Designing a minibinder against the transcriptional regulator CymR

This site on CymR, a bacterial helix-turn-helix transcriptional regulator, posed a problem of mixed chemistry. Hydrophobic side chains lay close to lysines and an arginine, so a binder had to cover a greasy surface while accommodating the positive charges around it.

The target sequence: MIVSKKSKYAMRAVFSLAKRFGEGPVKIADIAEEQSIPPRFLEVILSQLKQGGFVDSRRGSEGGYFMVTPPDQLSVGKILRFFDALKEPVECMGDNPKEKCDLKANCVFMPLWEDLSAAISGVFDSTTFQDLILKEKEKKDCGAKSLSYVI

The starting binder, 67 residues long: QKKLREIMKKIVKQLRKKGKYSEEKIEKLIKFFYRLMKQNNGEFDKMAIYTFFLDNDFDEEDFEVLQ

Folding the sequences together gives this model.
């Protein structure tokens, strides 16, 4: 399984909007600058997220995009599945493997691959964008505290 | 259609010169442009091109000729 460029940009875009949930529309330029996403790729991602019902947009000088799903109700896994980014760890687990496996149902490694797939999905499905917001806050707080000490 | 074909030729030439992508990936790009030319009756659709680039992990800079 490879986390694609599209998947990484999509997670960053949703994270930027999640941090501002309930604060009104966010301009594309601001998301792109904050998260280092190429603006034209970001336009594609936001359009697809809108088609999927995760974000909406508002026109005008104060317009932009906003998240419609609360961050504590939106998992990373849900976003990745929307973009069809969660692939099986090995080809032989897929629906149409290109190479025939002579072992098939007798493969001693298949339970191992299944466990790996479940572990990967478990991490993404148990991680919400609210969890990521809190994790970012923890990093900023630790950084600030590490610079302040009493002699 | 002709404009789209010229853009494709410029992009492919630049990509082959850089050697950044495999020939298989470049052929996938060529097939996409021919499909786009048939479906859009020669209309220039930048968003479809950006979508294809994003979906196939092409870098943003590789389509600057579209700008």
């Amino acid at each position: 399984m490879i986390v694609s460029k599209k998947s990484k940009y999509a997670m960053r875009a949703v994270f930027s909007l999640a941090k501002r949930f309930g604060e009104g529309p966010v301009k594309i330029a601001d998301i792109a600058e904050e998260q280092s996403i190429p603006p034209r790729f970001l336009e594609v991602i936001l359009s697809q997220l809108k088609q999927g019902g995760f974000v909406d947009s508002r026109r005008g000088s104060e317009g932009g995009y906003f998240m419609v799903t609360p961050p504590d109700q939106l998992s990373v896994g849900k976003i990745l599945r929307f973009f069809d980014a969660l692939k099986e760890p090995v080809e032989c687990m897929g629906d149409n493997p290109k190479e025939k496996c002579d072992l098939k149902a007798n493969c001693v490694f298949m339970p191992l691959w299944e466990d790996l797939s479940a572990a990967i999905s478990g991490v993404f499905d148990s991680t919400t964008f609210q969890d990521l917001i809190l994790k970012e806050k923890e990093k900023k707080d630790c950084g600030a505290k590490s610079l302040s000490y009493v002699i | 259609q002709k404009k789209l074909r010229e853009i494709m030729k410029k992009i492919v030439k630049q990509l082959r010169k850089k050697g950044k992508y495999s020939e298989e990936k470049i052929e996938k790009l060529i097939k996409f442009f021919y499909r786009l030319m048939k479906q859009n009756n020669g209309e220039f659709d930048k968003m479809a091109i950006y979508t294809f680039f994003l979906d196939n992990d092409f870098d943003e800079e590789d389509f600057e000729v579209l700008q």

All structures and effects described here were expected from a structure prediction model, not measured, and may not reflect real binding.

The site was mostly helical. One stretch of the target supplied Lys5, Lys6 and Tyr9, and another ran from Pro38 to Gln48, including Arg40, Phe41, Val44 and Ile45. The binder faced them with its third and fourth helices and adjoining loops. Each variant was made from the baseline, the best design up to that point, and compared with it.

1. The first variant placed glutamate at the binder's Lys9, in helix 1, and tyrosine in place of its loop residue Phe44. Neither original residue had steady contact with the target. Carrying these mutations, the modelled complex appeared more stable than the baseline, and both were kept. The new side chains made no steady contact either, but the binder's Tyr50 now rested against the target's Phe41, and its Glu60 hydrogen-bonded to the backbone of the target's Arg40. The benefit was probably indirect and could not be assigned to either mutation.

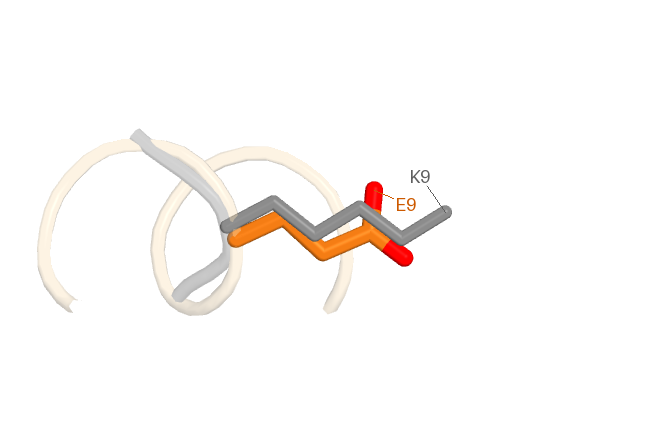
Glutamate in place of Lys9, with the old side chain gray and the new one orange; target residues, blue in the close-ups, are too distant to appear here. Here and below, any dashes link polar atoms that lie close in one sampled model; a bond that most other predictions lack is treated as absent in the text.

2. Valine in place of Phe53 was combined with aspartate in place of Phe58. In helix 3, Phe53 had packed against the target's Phe41, while Phe58, in the following loop, only grazed the target's Lys5 and Phe41. This variant behaved in the prediction as a severely compromised binder. It could not be placed on the target with confidence, so no new contacts could be read. Losing either aromatic ring might have been responsible.

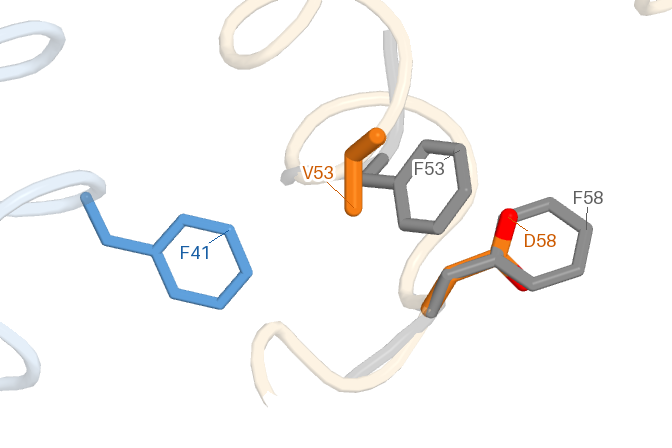
Valine in place of Phe53 and aspartate in place of Phe58, with the target's Phe41.

3. Next came glutamate in place of Phe58 alone, again changing the ring that lightly brushed the target's Lys5 and Phe41. The mutation was expected to weaken binding greatly. Once more, no reliable bound arrangement emerged. Such slight contacts hardly explained the loss, so Phe58 may have supported the binder's own fold, a job poorly suited to a charged side chain. The acid at this position could also have accounted for the previous result.

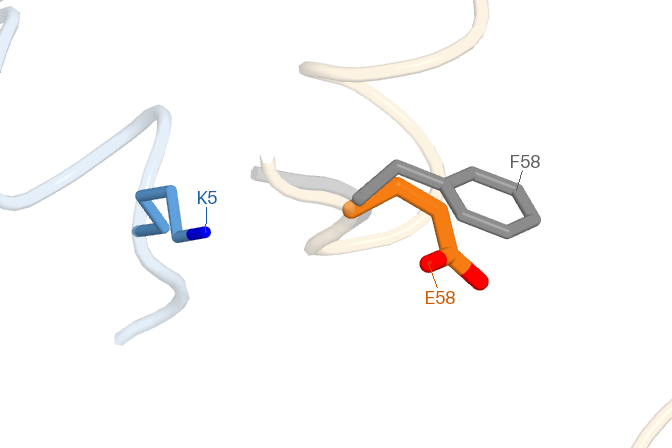
Glutamate in place of Phe58, with the target's Lys5.

4. Leucine in place of Glu60 altered a helix 4 residue that lay against the target's Pro38, Arg40 and Phe41 and hydrogen-bonded to the Arg40 backbone. For predicted binding, the mutation was detrimental. Leucine still touched Arg40 and Phe41, but the Pro38 contact and the hydrogen bond disappeared, as did the contact between the binder's Tyr50 and Phe41. Hydrophobic bulk apparently could not replace a carboxylate able to accept a backbone hydrogen bond.

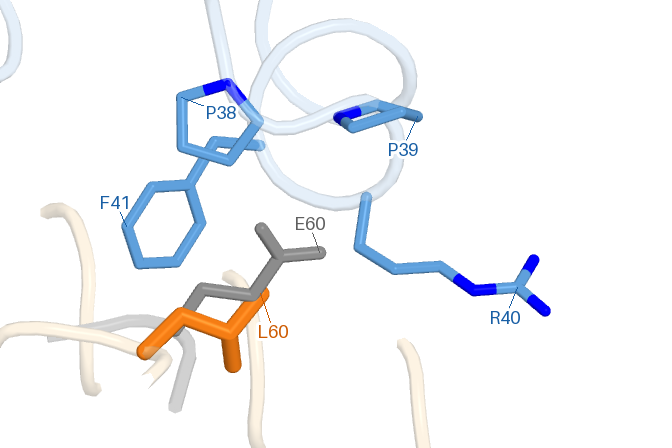
Leucine in place of Glu60, with the target's Pro38, Pro39, Arg40 and Phe41.

5. Phenylalanine in place of Asp59 changed a loop residue that had formed a salt bridge with the target's Lys5. With this mutation, the computed complex appeared less stable than the baseline. The ring made only glancing contact with Lys5, and the neighbouring Glu60 lost its hydrogen bond to the target's Arg40 backbone. The cost may have come from the missing charge, from a disturbed loop, or from both.

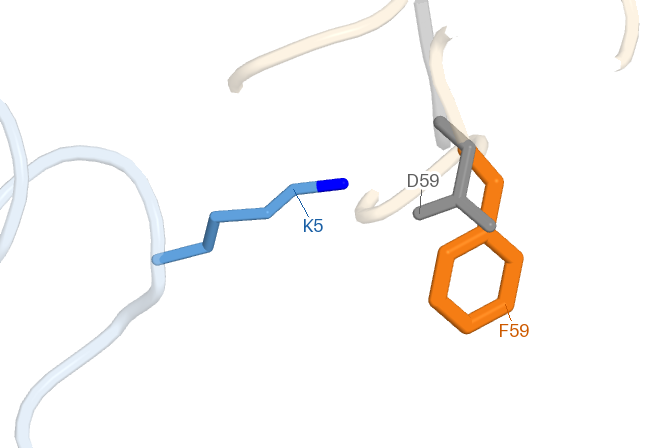
Phenylalanine in place of Asp59, with the target's Lys5.

6. Threonine in place of Tyr50 shortened a helix 3 side chain that had leaned on the target's Arg40 and Phe41. The variant was modelled as a compromised binder. Threonine touched both residues and also the target's Val44, and the binder's Phe63 came against Arg40 and Phe41. However, Glu60 lost its backbone hydrogen bond, and the binder's Lys46 ended up near the likewise positive Arg40. The interface seemed to have shifted unfavorably without the ring, despite the added contacts.

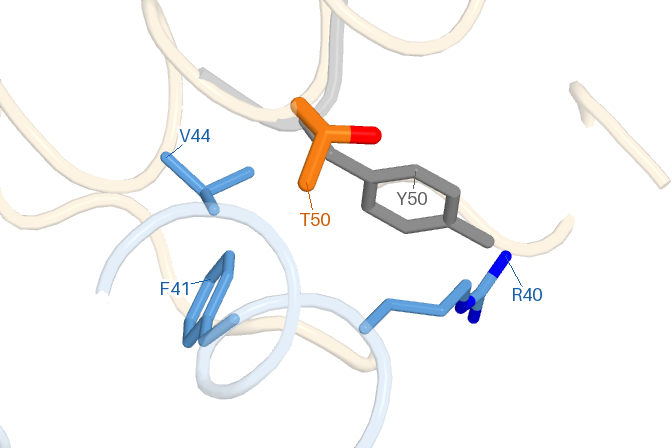
Threonine in place of Tyr50, with the target's Arg40, Phe41 and Val44.

7. Leucine in place of Phe63 changed a helix 4 residue that had no steady target contact in the baseline. The mutation was expected to improve binding, and it was carried forward. Leucine settled against the target's Arg40, and the binder's Glu60 gained a salt bridge to that arginine, although Tyr50 no longer touched the target's Phe41. An arginine offers an aliphatic stem as well as a charged tip, and the smaller leucine plausibly let helix 4 engage both.

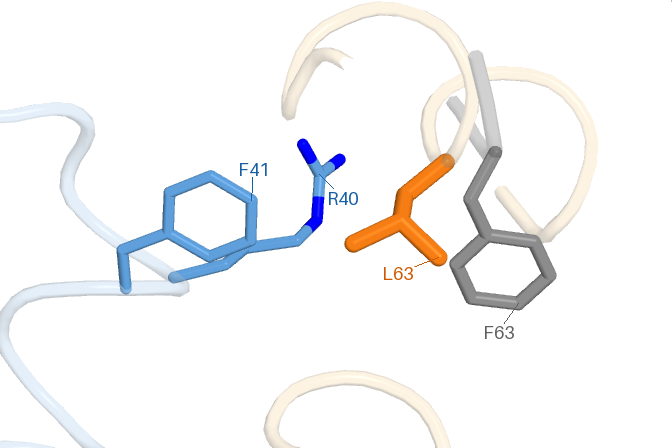
Leucine in place of Phe63, with the target's Arg40 and Phe41.

8. Arginine in place of Lys10 preserved the charge at a helix 1 position with no lasting target contact. For computed binding, the mutation was neutral, and the baseline stood. The arginine also stayed clear of the target, which probably explained the result. A backbone hydrogen bond appeared between the binder's Leu63 and the target's Arg40 without bringing a clear gain.

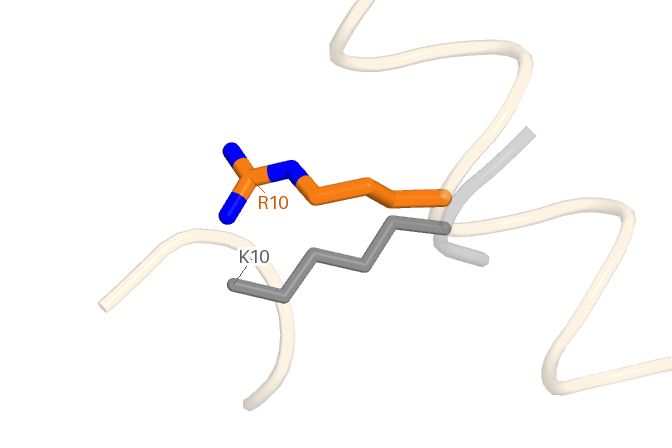
Arginine in place of Lys10, with no target residue near enough to be drawn.

9. Glutamine in place of Met47 was paired with phenylalanine in place of Glu64. Met47, in helix 3, had packed against the target's Glu43 and Val44, whereas Glu64, in helix 4, had scarcely reached the target's Arg40. Carrying both, the predicted complex appeared far less stable than the baseline. Glutamine merely skimmed the target's Glu43, Val44 and Ser47, while phenylalanine lay against Arg40. Lost hydrophobic cover on Val44 and a lost acid near Arg40 were both plausible causes, and the variant could not separate them.

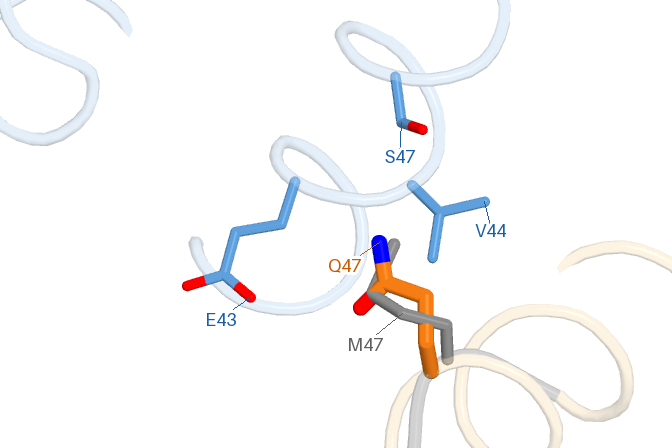
Glutamine in place of Met47, with the target's Glu43, Val44 and Ser47.

10. Histidine in place of Gln14 came with aspartate in place of Glu64. Gln14, in helix 1, had no steady target contact, and Glu64 was only marginally in touch with the target's Arg40. The variant behaved in the model as an improved binder and became the baseline. Histidine made no steady contact, but aspartate formed a salt bridge with Arg40, and the binder's Leu63 gained a backbone hydrogen bond to it. The bridge from the binder's Asp59 to the target's Lys5 was lost, so that pairing seemed dispensable. The shorter acid may have positioned its charge better, though it was never tested without the histidine.

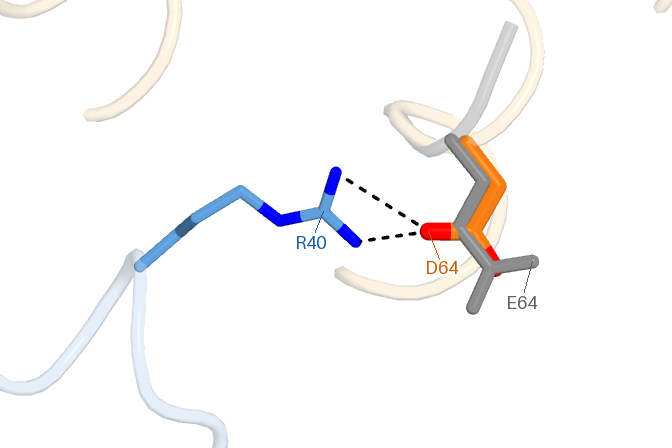
Aspartate in place of Glu64, with the target's Arg40.

11. Methionine in place of Thr51 and glutamine in place of Leu54 both altered helix 3. Thr51 had rested on the target's Val44, and Leu54 had nestled among the target's Lys6, Tyr9, Phe41, Val44 and Ile45. Together the mutations were expected to weaken binding sharply. The model found no trustworthy placement for the binder. A polar amide would be costly to bury in that largely hydrophobic patch, but crowding by the longer methionine could also have contributed.

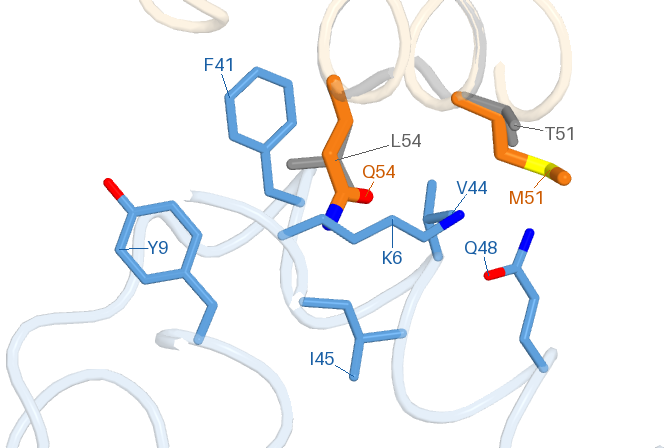
Methionine in place of Thr51 and glutamine in place of Leu54, overlaid on the earlier design's pose, with the target's Lys6, Tyr9, Phe41, Val44, Ile45 and Gln48.

12. Aspartate in place of Glu61, in helix 4, accompanied asparagine in place of the terminal Gln67. Both original residues had only brushed the target's Arg40. For predicted binding, the pair was neutral, and it was not kept. The shorter side chains brushed Arg40 just as lightly, suggesting that length mattered little at these peripheral positions.

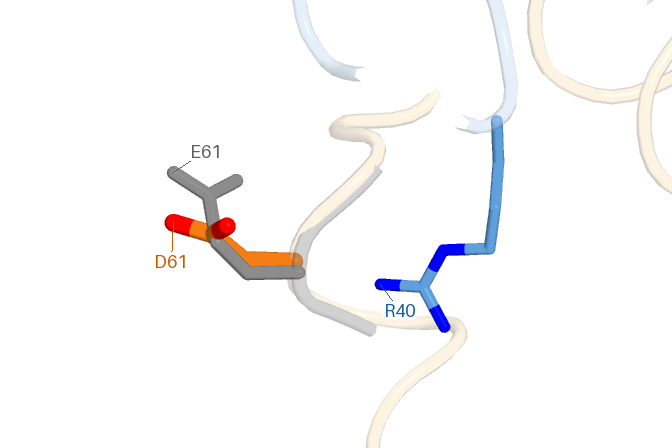
Aspartate in place of Glu61, with the target's Arg40.

13. Phenylalanine in place of Leu54 was combined with asparagine in place of Gln67. The leucine had filled the patch formed by the target's Lys6, Tyr9, Phe41, Val44 and Ile45, while the glutamine grazed Arg40. With these mutations, the modelled complex appeared less stable than the baseline. Phenylalanine retained the other contacts but lost Tyr9, and asparagine remained peripheral. The binder's Asp59 regained its salt bridge to the target's Lys5, evidently without compensating. The flat ring probably fitted the patch less well than branched leucine.

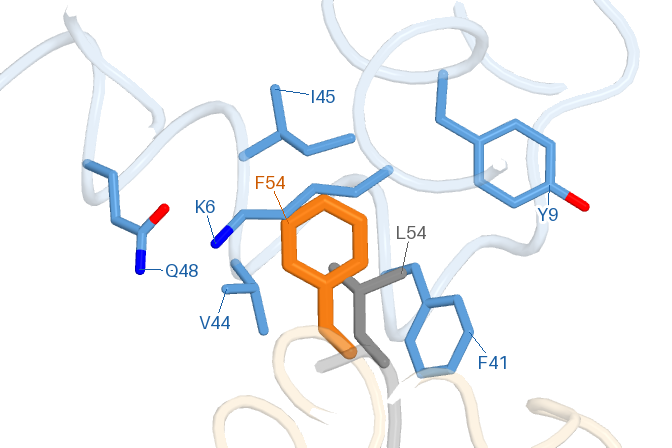
Phenylalanine in place of Leu54, with the target's Lys6, Tyr9, Phe41, Val44, Ile45 and Gln48.

14. Asparagine in place of Gln67, the residue at the fringe of the target's Arg40, was then tested alone. The variant was predicted to be equivalent to the baseline, which was retained. Asparagine made the same faint contact. This pointed to phenylalanine at position 54 as the cause of the preceding loss, and suggested that the patch required shape as well as hydrophobicity.

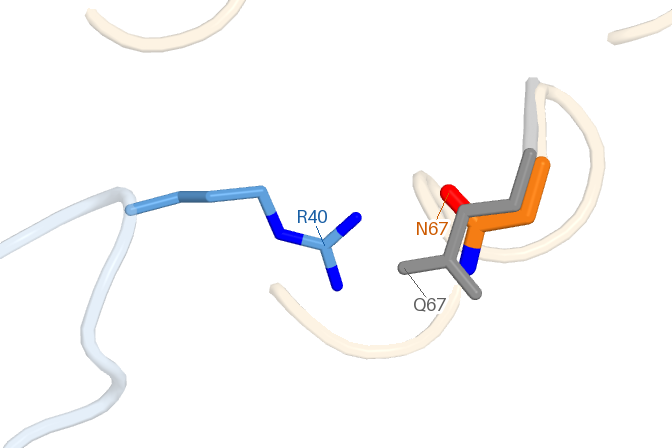
Asparagine in place of Gln67, with the target's Arg40.

15. Arginine in place of Lys10 was joined with aspartate in place of Glu61. The lysine had no steady target contact, and the glutamate only skimmed the target's Arg40. The combination was expected to leave binding essentially as it was, and it was not adopted. Contacts at both positions were unchanged, as might be anticipated for charge-preserving swaps outside the core of the interface.

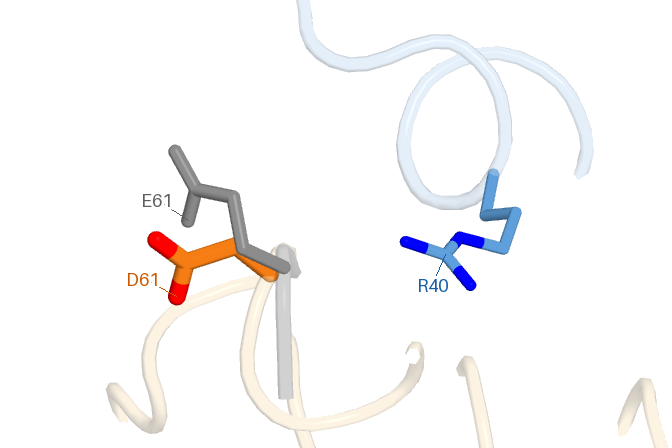
Aspartate in place of Glu61, with the target's Arg40.

16. Serine in place of Lys2 removed a positive charge from the start of helix 1, where the lysine had no steady target contact. For modelled binding, the mutation was neutral, and the baseline stayed. Serine made no steady contact either, so this position probably lay too far from the site to matter.

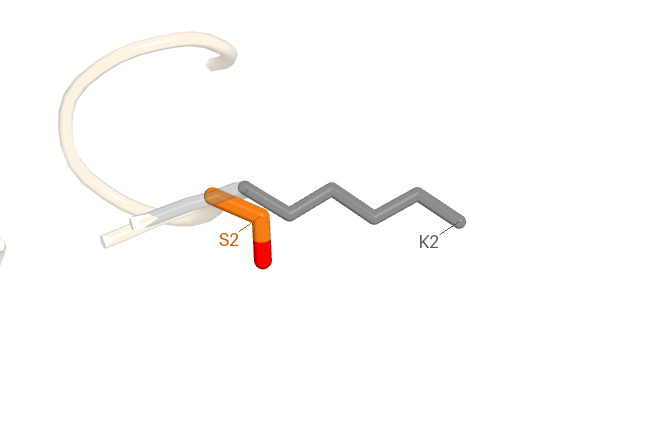
Serine in place of Lys2, with no target residue near enough to be drawn.

The best design overall was variant 10, predicted with a confident interface and expected to bind far better than the starting design. It carried glutamate in place of Lys9, histidine in place of Gln14, tyrosine in place of Phe44, leucine in place of Phe63 and aspartate in place of Glu64.

Its sequence: QKKLREIMEKIVKHLRKKGKYSEEKIEKLIKFFYRLMKQNNGEYDKMAIYTFFLDNDFDEEDLDVLQ

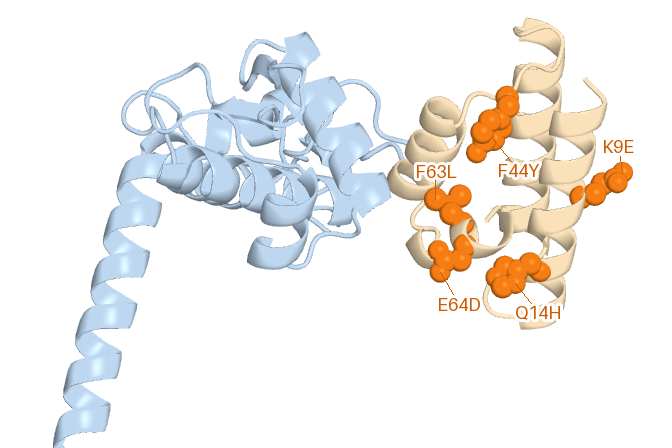
The whole final complex, with the target pale blue, the binder pale orange and the side chains that differ from the start as orange spheres.

The predictions favored a binder that covered the target's hydrophobic patch with helix 3. Leucine at binder position 54 sat at the centre, flanked by Met47 and Thr51 on the target's Val44 and Phe53 on its Phe41, although those flanking residues were never mutated singly. The binder's Asp55 paired with the target's Lys6. Around the target's Arg40, the predictions favored acids and packing together: glutamate at binder position 60, aspartate at 64, leucine at 63 and tyrosine at 50. Binder positions 2, 10, 61 and 67 tolerated the modest changes tried.

The predictions disfavored an aromatic ring at position 54, shrinking Tyr50 to threonine, and hydrophobic replacements for Asp59 or Glu60. The largest predicted losses came with an acid in place of Phe58, despite its slight target contact, and with paired mutations that put polar glutamine at position 47 or 54, so these were the changes most worth avoiding.